A histidine, able both to stack against a side chain and to hydrogen-bond with it, sat on a strand of the site, with lysines nearby and polar loops and a partly hydrophobic helical stretch beyond. The target was a type II toxin-antitoxin system HicA family toxin from Methanosarcinaceae, and the binder was a nanobody. All structures and outcomes here were computational predictions, computed rather than measured by experiment.

Target sequence: MRYKCREIEHALKKKGFVEIRSHNHKKFYFQNRSGRFPIKTITSHSNPEYSGILLSQLIHQLHLSPEQFHDLIQCPLSKEKLEEIYVSKFSK

Starting nanobody, numbered sequentially along the chain: QVQLVESGGGLVQPGGRLRLSCAASGFTFSELLLQWYRQSPGTERELVAAISPKGNGTDYGDSVKGRFTISRDNAKTTVYLEMNSLKPEDTATYYCSALDDYDQYWGRGTQVTVSS

The two are predicted to dock like this:
């Protein structure tokens, strides 16, 4: 599996993540109307393509399976379905 | 206070070897994904190597694969980059980086120059 950094960032923003920029990297947090979830990942423009252990770490930080991450990038996983997954994992 | 400090850079002839070290302090070291990046003047910073928190996974940039080896010593809280068969193209500032659940951290860099 290999994904461009821009591709990941675009998908995260479309699916409900909020970007916070830093000098050397960006942080992405998931939130909904109820507030911010404990779900954060980090991208760096110094790594223009993600694969291997850096991709695995990013997916782990998103609390998704590799298949769910693929679906997030490739469109079948909607913002609403993603929110359902996160509410299920981090509510109550 | 967290800190990453690189050392071991220097001047070496083509075909030579160097070992870079990066001492980490203020971290829970076993949780860190550790990385080496490099940057030459006029270029973008690029990934050289990465090692998983447990040390069981590694990745390398295509241009260094087979010549460079990343390793970690959790007892010494140190990550290493063994650099063999050095080429003039390997001339760069080498940066240590650490990634945990909270942030990505960067060292100040160490210069490696490969010249005849």
């Amino acid at each position: 599996m290999r994904y461009k950094c821009r591709e990941i960032e675009h998908a995260l923003k479309k699916k409900g993540f909020v970007e916070i920029r830093s000098h050397n990297h960006k942080k992405f947090y998931f939130q909904n109307r109820s507030g911010r979830f404990p779900i954060k990942t980090i991208t760096s423009h110094s790594n223009p393509e993600y694969s291997g252990i850096l991709l695995s770490q990013l997916i782990h930080q998103l609390h998704l399976s590799p298949e769910q991450f693929h679906d997030l990038i490739q469109c079948p996983l909607s913002k609403e379905k993603l929110e359902e997954i996160y509410v299920s994992k981090f509510s109550k | 206070q967290v800190q990453l400090v690189e050392s071991g850079g220097g001047l070496v002839q083509p075909g030579g070897r160097l070992r870079l070290s990066c001492a980490a302090s203020g971290f829970t070291f076993s949780e860190l994904l550790l990385q080496w990046y490099r940057q030459s003047p006029g270029t973008e910073r690029e990934l050289v190597a990465a090692i998983s928190p447990k040390g069981n996974g590694t990745d390398y940039g295509d241009s260094v694969k087979g010549r460079f080896t990343i390793s970690r010593d959790n007892a010494k809280t140190t990550v290493y980059l063994e650099m063999n068969s050095l080429k003039p193209e390997d001339t760069a500032t080498y940066y240590c980086s650490a990634l945990d659940d909270y942030d990505q951290y960067w060292g100040r860099g160490t210069q490696v120059t490969v010249s005849s």

Initially, binder L33, Q35, L47, A50 and D59 gathered around the target's helical I53 and L54. In CDR3, L99 lay against target I42, while D103 and Q104 met the histidine, target H25. Each candidate was compared with the parent, the best design up to that point.

A50→G + Y102→N scored level with the parent and was not kept. The asparagine hydrogen-bonded to target H25 and K27, where tyrosine had made only glancing contacts. However, glycine nearly lost target I53, and binder Q35 and L47 left target L54, so gains and losses may have cancelled.

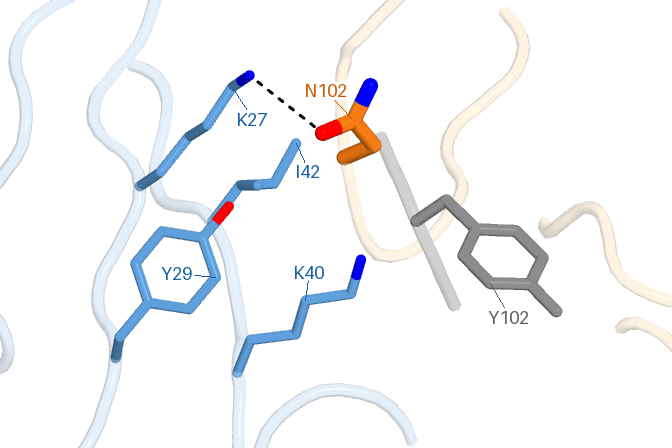
Y102→N near target K27, K40 and I42, with the old side chain gray, the new one orange and target residues blue. Dashes in these pictures mark polar contacts in a single prediction; only those that persist from model to model count as bonds in the text.

L99→M + D103→L ranked far lower, with no reliable placement of the nanobody. Binder L99 had packed on target I42, and D103 had formed a hydrogen bond to target H25 and a salt bridge to K27. Leucine's side chain can make neither, a plausible cost, though the methionine may have contributed.

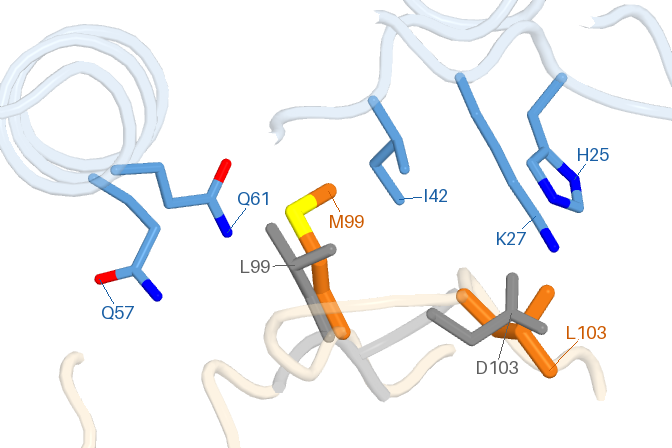
L99→M + D103→L beside target H25, K27 and I42.

L33→V + Q104→T also scored far below the parent and yielded no dependable complex. Binder L33 had spanned target I53, L54 and Q57, and Q104 had rested on target H25. Both replacements are shorter and branch near the backbone, so they may have lacked reach.

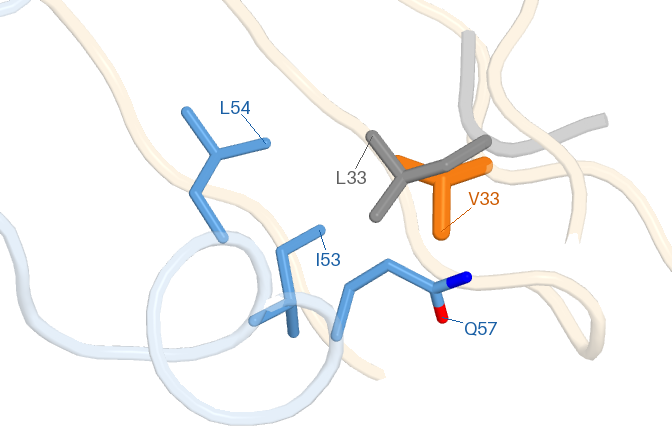
L33→V facing target I53, L54 and Q57.

With G57→R + Q104→W the modelled interface improved, and this candidate became the parent. Where glutamine had packed only on target H25, tryptophan extended across to I42, T43, S44, N47, Y50 and L54. Its broad ring seemed well suited to joining the strand, loop and helix surfaces. Arginine also packed on target I53, which glycine had merely grazed, and binder Y37 gained a hydrogen bond to target N47, so the credit could not be divided.

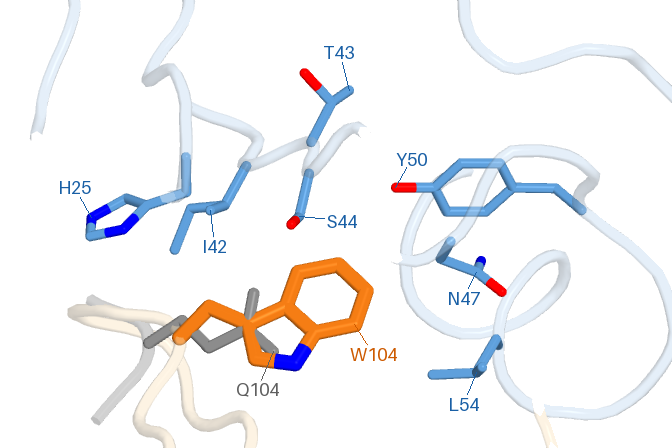
Q104→W among target H25, I42, T43, S44, N47, Y50 and L54.

D100→T + W104→N ranked far lower. Binder position 100 was marginal to the interface before and after, whereas asparagine only brushed target H25 and S44. Losing the tryptophan's broad footprint was the likelier cause.

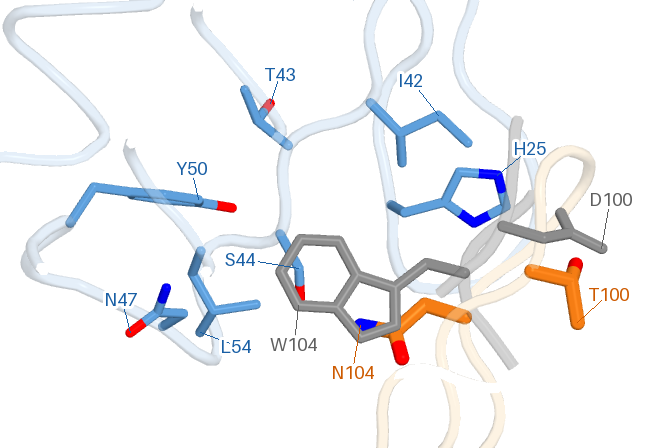
D100→T + W104→N near target H25, I42, S44 and L54.

S52→Y + W104→I fell far below the parent, and the model found no convincing binding arrangement. Isoleucine is hydrophobic but lacks tryptophan's wide, flat face. Tyrosine also added bulk where serine had scarcely met target I53, so either edit could have mattered.

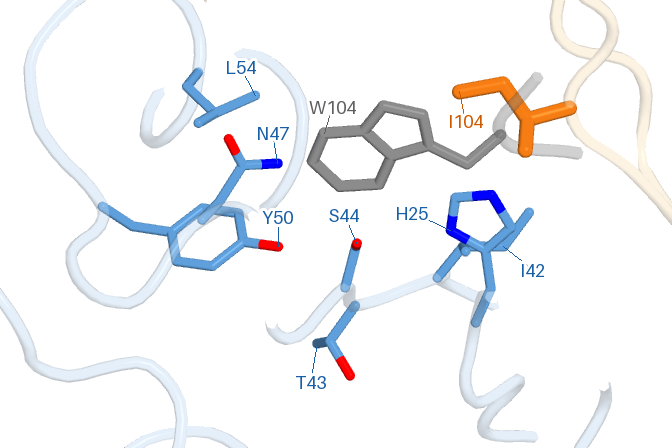
W104→I amid target H25, S44, Y50 and L54.

Under D101→N + D103→A the modelled interface deteriorated sharply, leaving the docking uncertain. Binder D101 had bonded to target K40 through its backbone, which asparagine could in principle retain. Alanine could supply neither D103's hydrogen bond to target H25 nor its salt bridge to K27, making it the more obvious suspect.

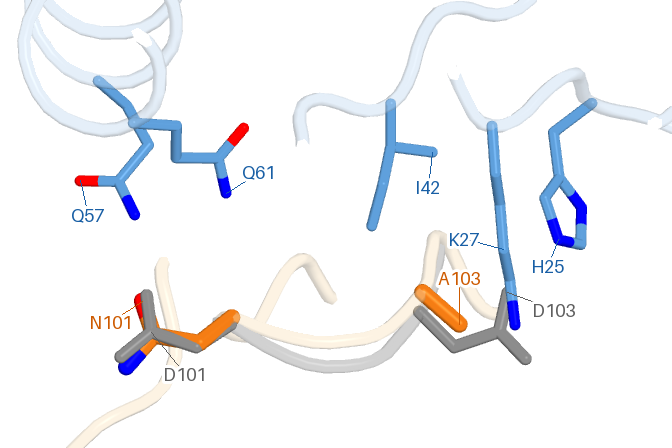
D101→N + D103→A, laid onto the parent's pose, near target H25, K27 and Q61.

I51→V + D59→F scored below the parent. Binder position 51 stayed peripheral, but D59 had packed on target I53 and hydrogen-bonded to its backbone, and phenylalanine held no consistent contact. Binder Q35 also lost target L54. Despite the hydrophobic neighbour, this spot appeared to favor a hydrogen-bond acceptor.

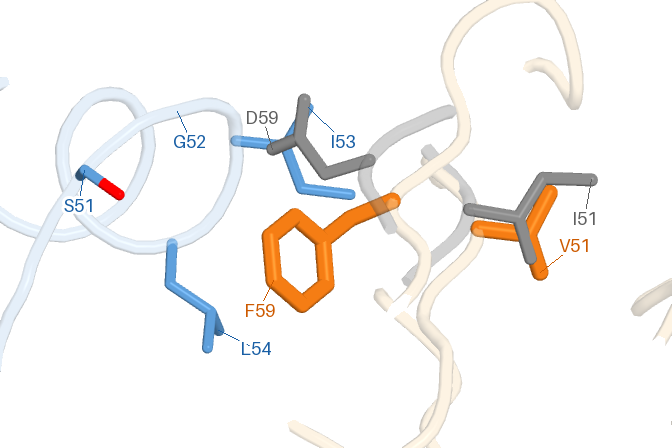
I51→V + D59→F beside target G52, I53 and L54.

L33→I + D103→N ranked higher and was carried forward. Isoleucine kept target I53 and Q57 but gave up L54. Asparagine preserved the packing and hydrogen bond at target H25 without the K27 salt bridge, and binder L99 lost target I42. These losses did not explain the gain, but they showed that a negative charge at binder position 103 was dispensable here.

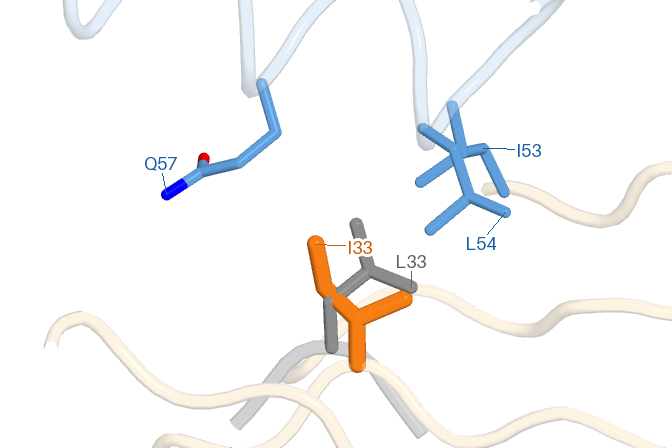
L33→I against target I53, L54 and Q57.

I33→M + A50→L scored far below the new parent, with no settled pose. Binder I33 had packed on target I53 and Q57, while A50 lay just at the edge of I53. A longer and a bulkier side chain introduced together may have crowded the helix.

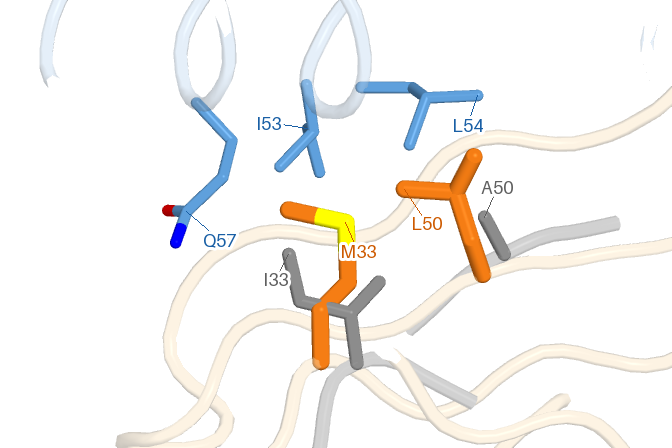
I33→M + A50→L near target I53, L54 and Q57.

N103→Y + W104→F ranked much lower. Tyrosine packed on target H25 and K27, and its hydrogen bond went to K27 instead of H25. Phenylalanine kept target S44 and L54 and bonded to H25 through its backbone, but no longer packed on H25, T43, N47 or Y50. A smaller aromatic ring apparently covered too little, although the tyrosine confounded the comparison.

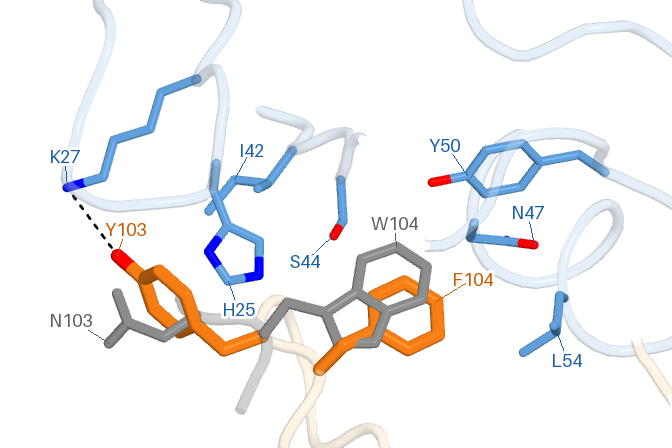
N103→Y + W104→F with target H25, K27, S44 and L54.

Y102→D + N103→T left the ranking essentially unchanged, and the parent stood. Aspartate replaced packing on target K40 with a salt bridge, and the backbone of binder D101 gained a hydrogen bond to target Q61. Threonine still packed on target H25 but lost the hydrogen bond, perhaps offsetting those additions.

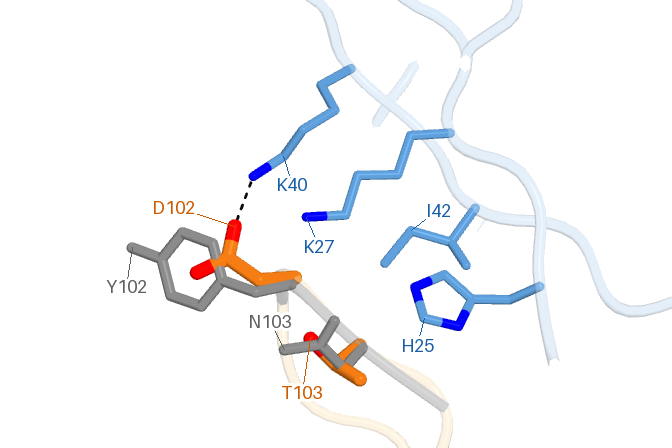
Y102→D + N103→T beside target H25, K27 and K40.

I33→V + R57→K scored below the parent. Lysine packed on target I53 as arginine had, while valine retained target Q57 but lost I53. Binder N103 gained a hydrogen bond to target K27, yet thinner packing on the helix may have outweighed it.

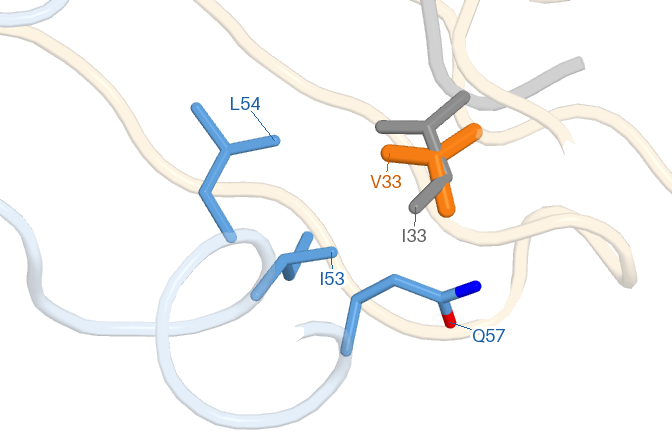
I33→V facing target I53, L54 and Q57.

With R57→G + W104→M the modelled interface deteriorated greatly. Glycine all but lost target I53, and methionine retained only target H25 and S44 from the tryptophan's footprint. Hydrogen bonds from binder Y37 to target N47 and from binder N103 to target H25 also disappeared. A flexible chain seemed a poor substitute for the ring, though removing arginine may have added to the loss.

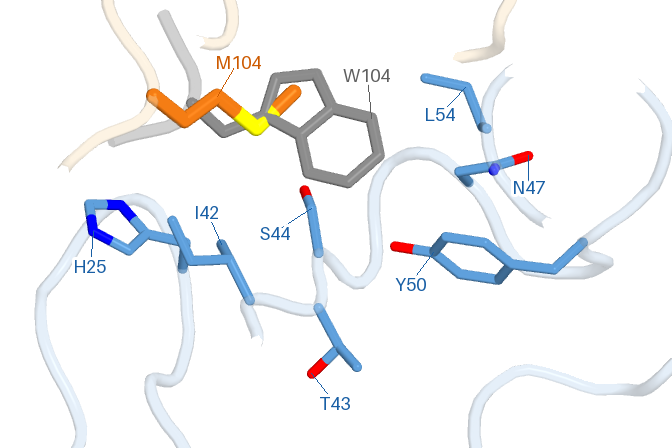
W104→M among target H25, S44, N47, Y50 and L54.

A50→E + R57→K ranked far lower and could not be docked with confidence. Lysine had maintained contact with target I53 in an earlier candidate, so suspicion fell more on glutamate, which brought bulk and charge close to that hydrophobic residue.

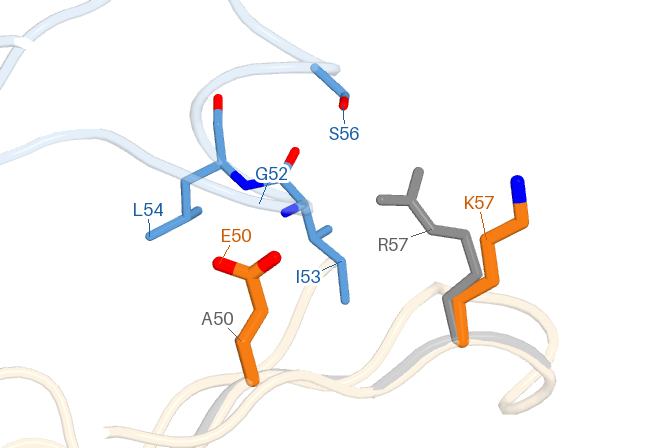
A50→E + R57→K, laid onto the parent's pose, near target G52, I53 and S56.

N56→R + Y102→D scored above the parent and was kept. Binder position 56 had no persistent target contact with either side chain. Aspartate lost the backbone hydrogen bond to target K27 but again formed a salt bridge with K40, and binder D101 again bonded to target Q61. This time binder N103 kept its hydrogen bond to target H25, which may explain the difference from the earlier D102 candidate, although an indirect effect of the arginine remained possible.

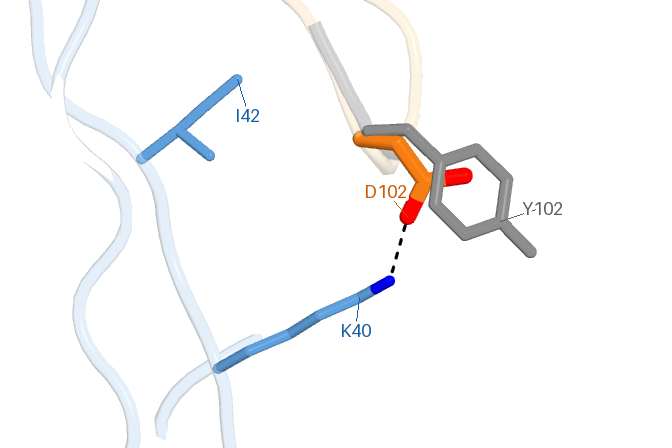
Y102→D beside target K40 and I42.

That candidate was the best overall, ranking far higher than the start with a confidently predicted interface. It carried L33→I + N56→R + G57→R + Y102→D + D103→N + Q104→W.

Final sequence: QVQLVESGGGLVQPGGRLRLSCAASGFTFSELILQWYRQSPGTERELVAAISPKGRRTDYGDSVKGRFTISRDNAKTTVYLEMNSLKPEDTATYYCSALDDDNWYWGRGTQVTVSS

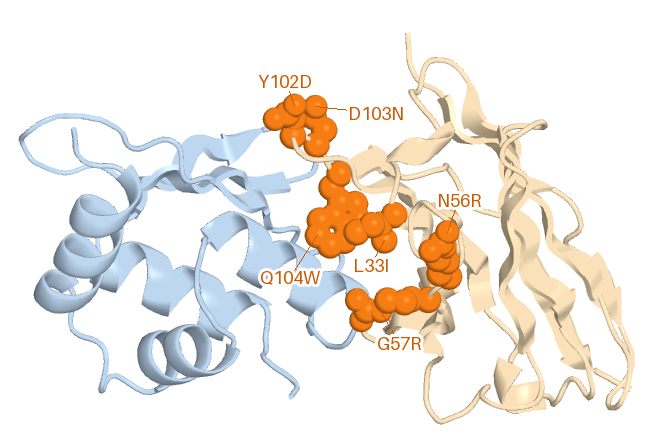
The whole final complex, with the target pale blue, the binder pale orange and side chains that differ from the start as orange spheres.

The predictions favored tryptophan at binder position 104, spanning target H25 to Y50 and L54. Every candidate that replaced it ranked far lower, though each carried a second edit. Beside it, they favored a compact hydrogen-bond partner for target H25, as in binder N103, and an acid for target K40, as in binder D102. On the helix, the preferred arrangement had binder I33 and the long R57 side chain against target I53, D59 accepting a hydrogen bond from its backbone, and Q35 and L47 on target L54. Framework Y37 and W106 met the target's loops at N47, N24 and S46. The substitutions to avoid, on these paired comparisons, were anything smaller at binder position 104, nonpolar or aromatic side chains at 103, valine or methionine at 33, bulk or charge at 50, and phenylalanine at 59.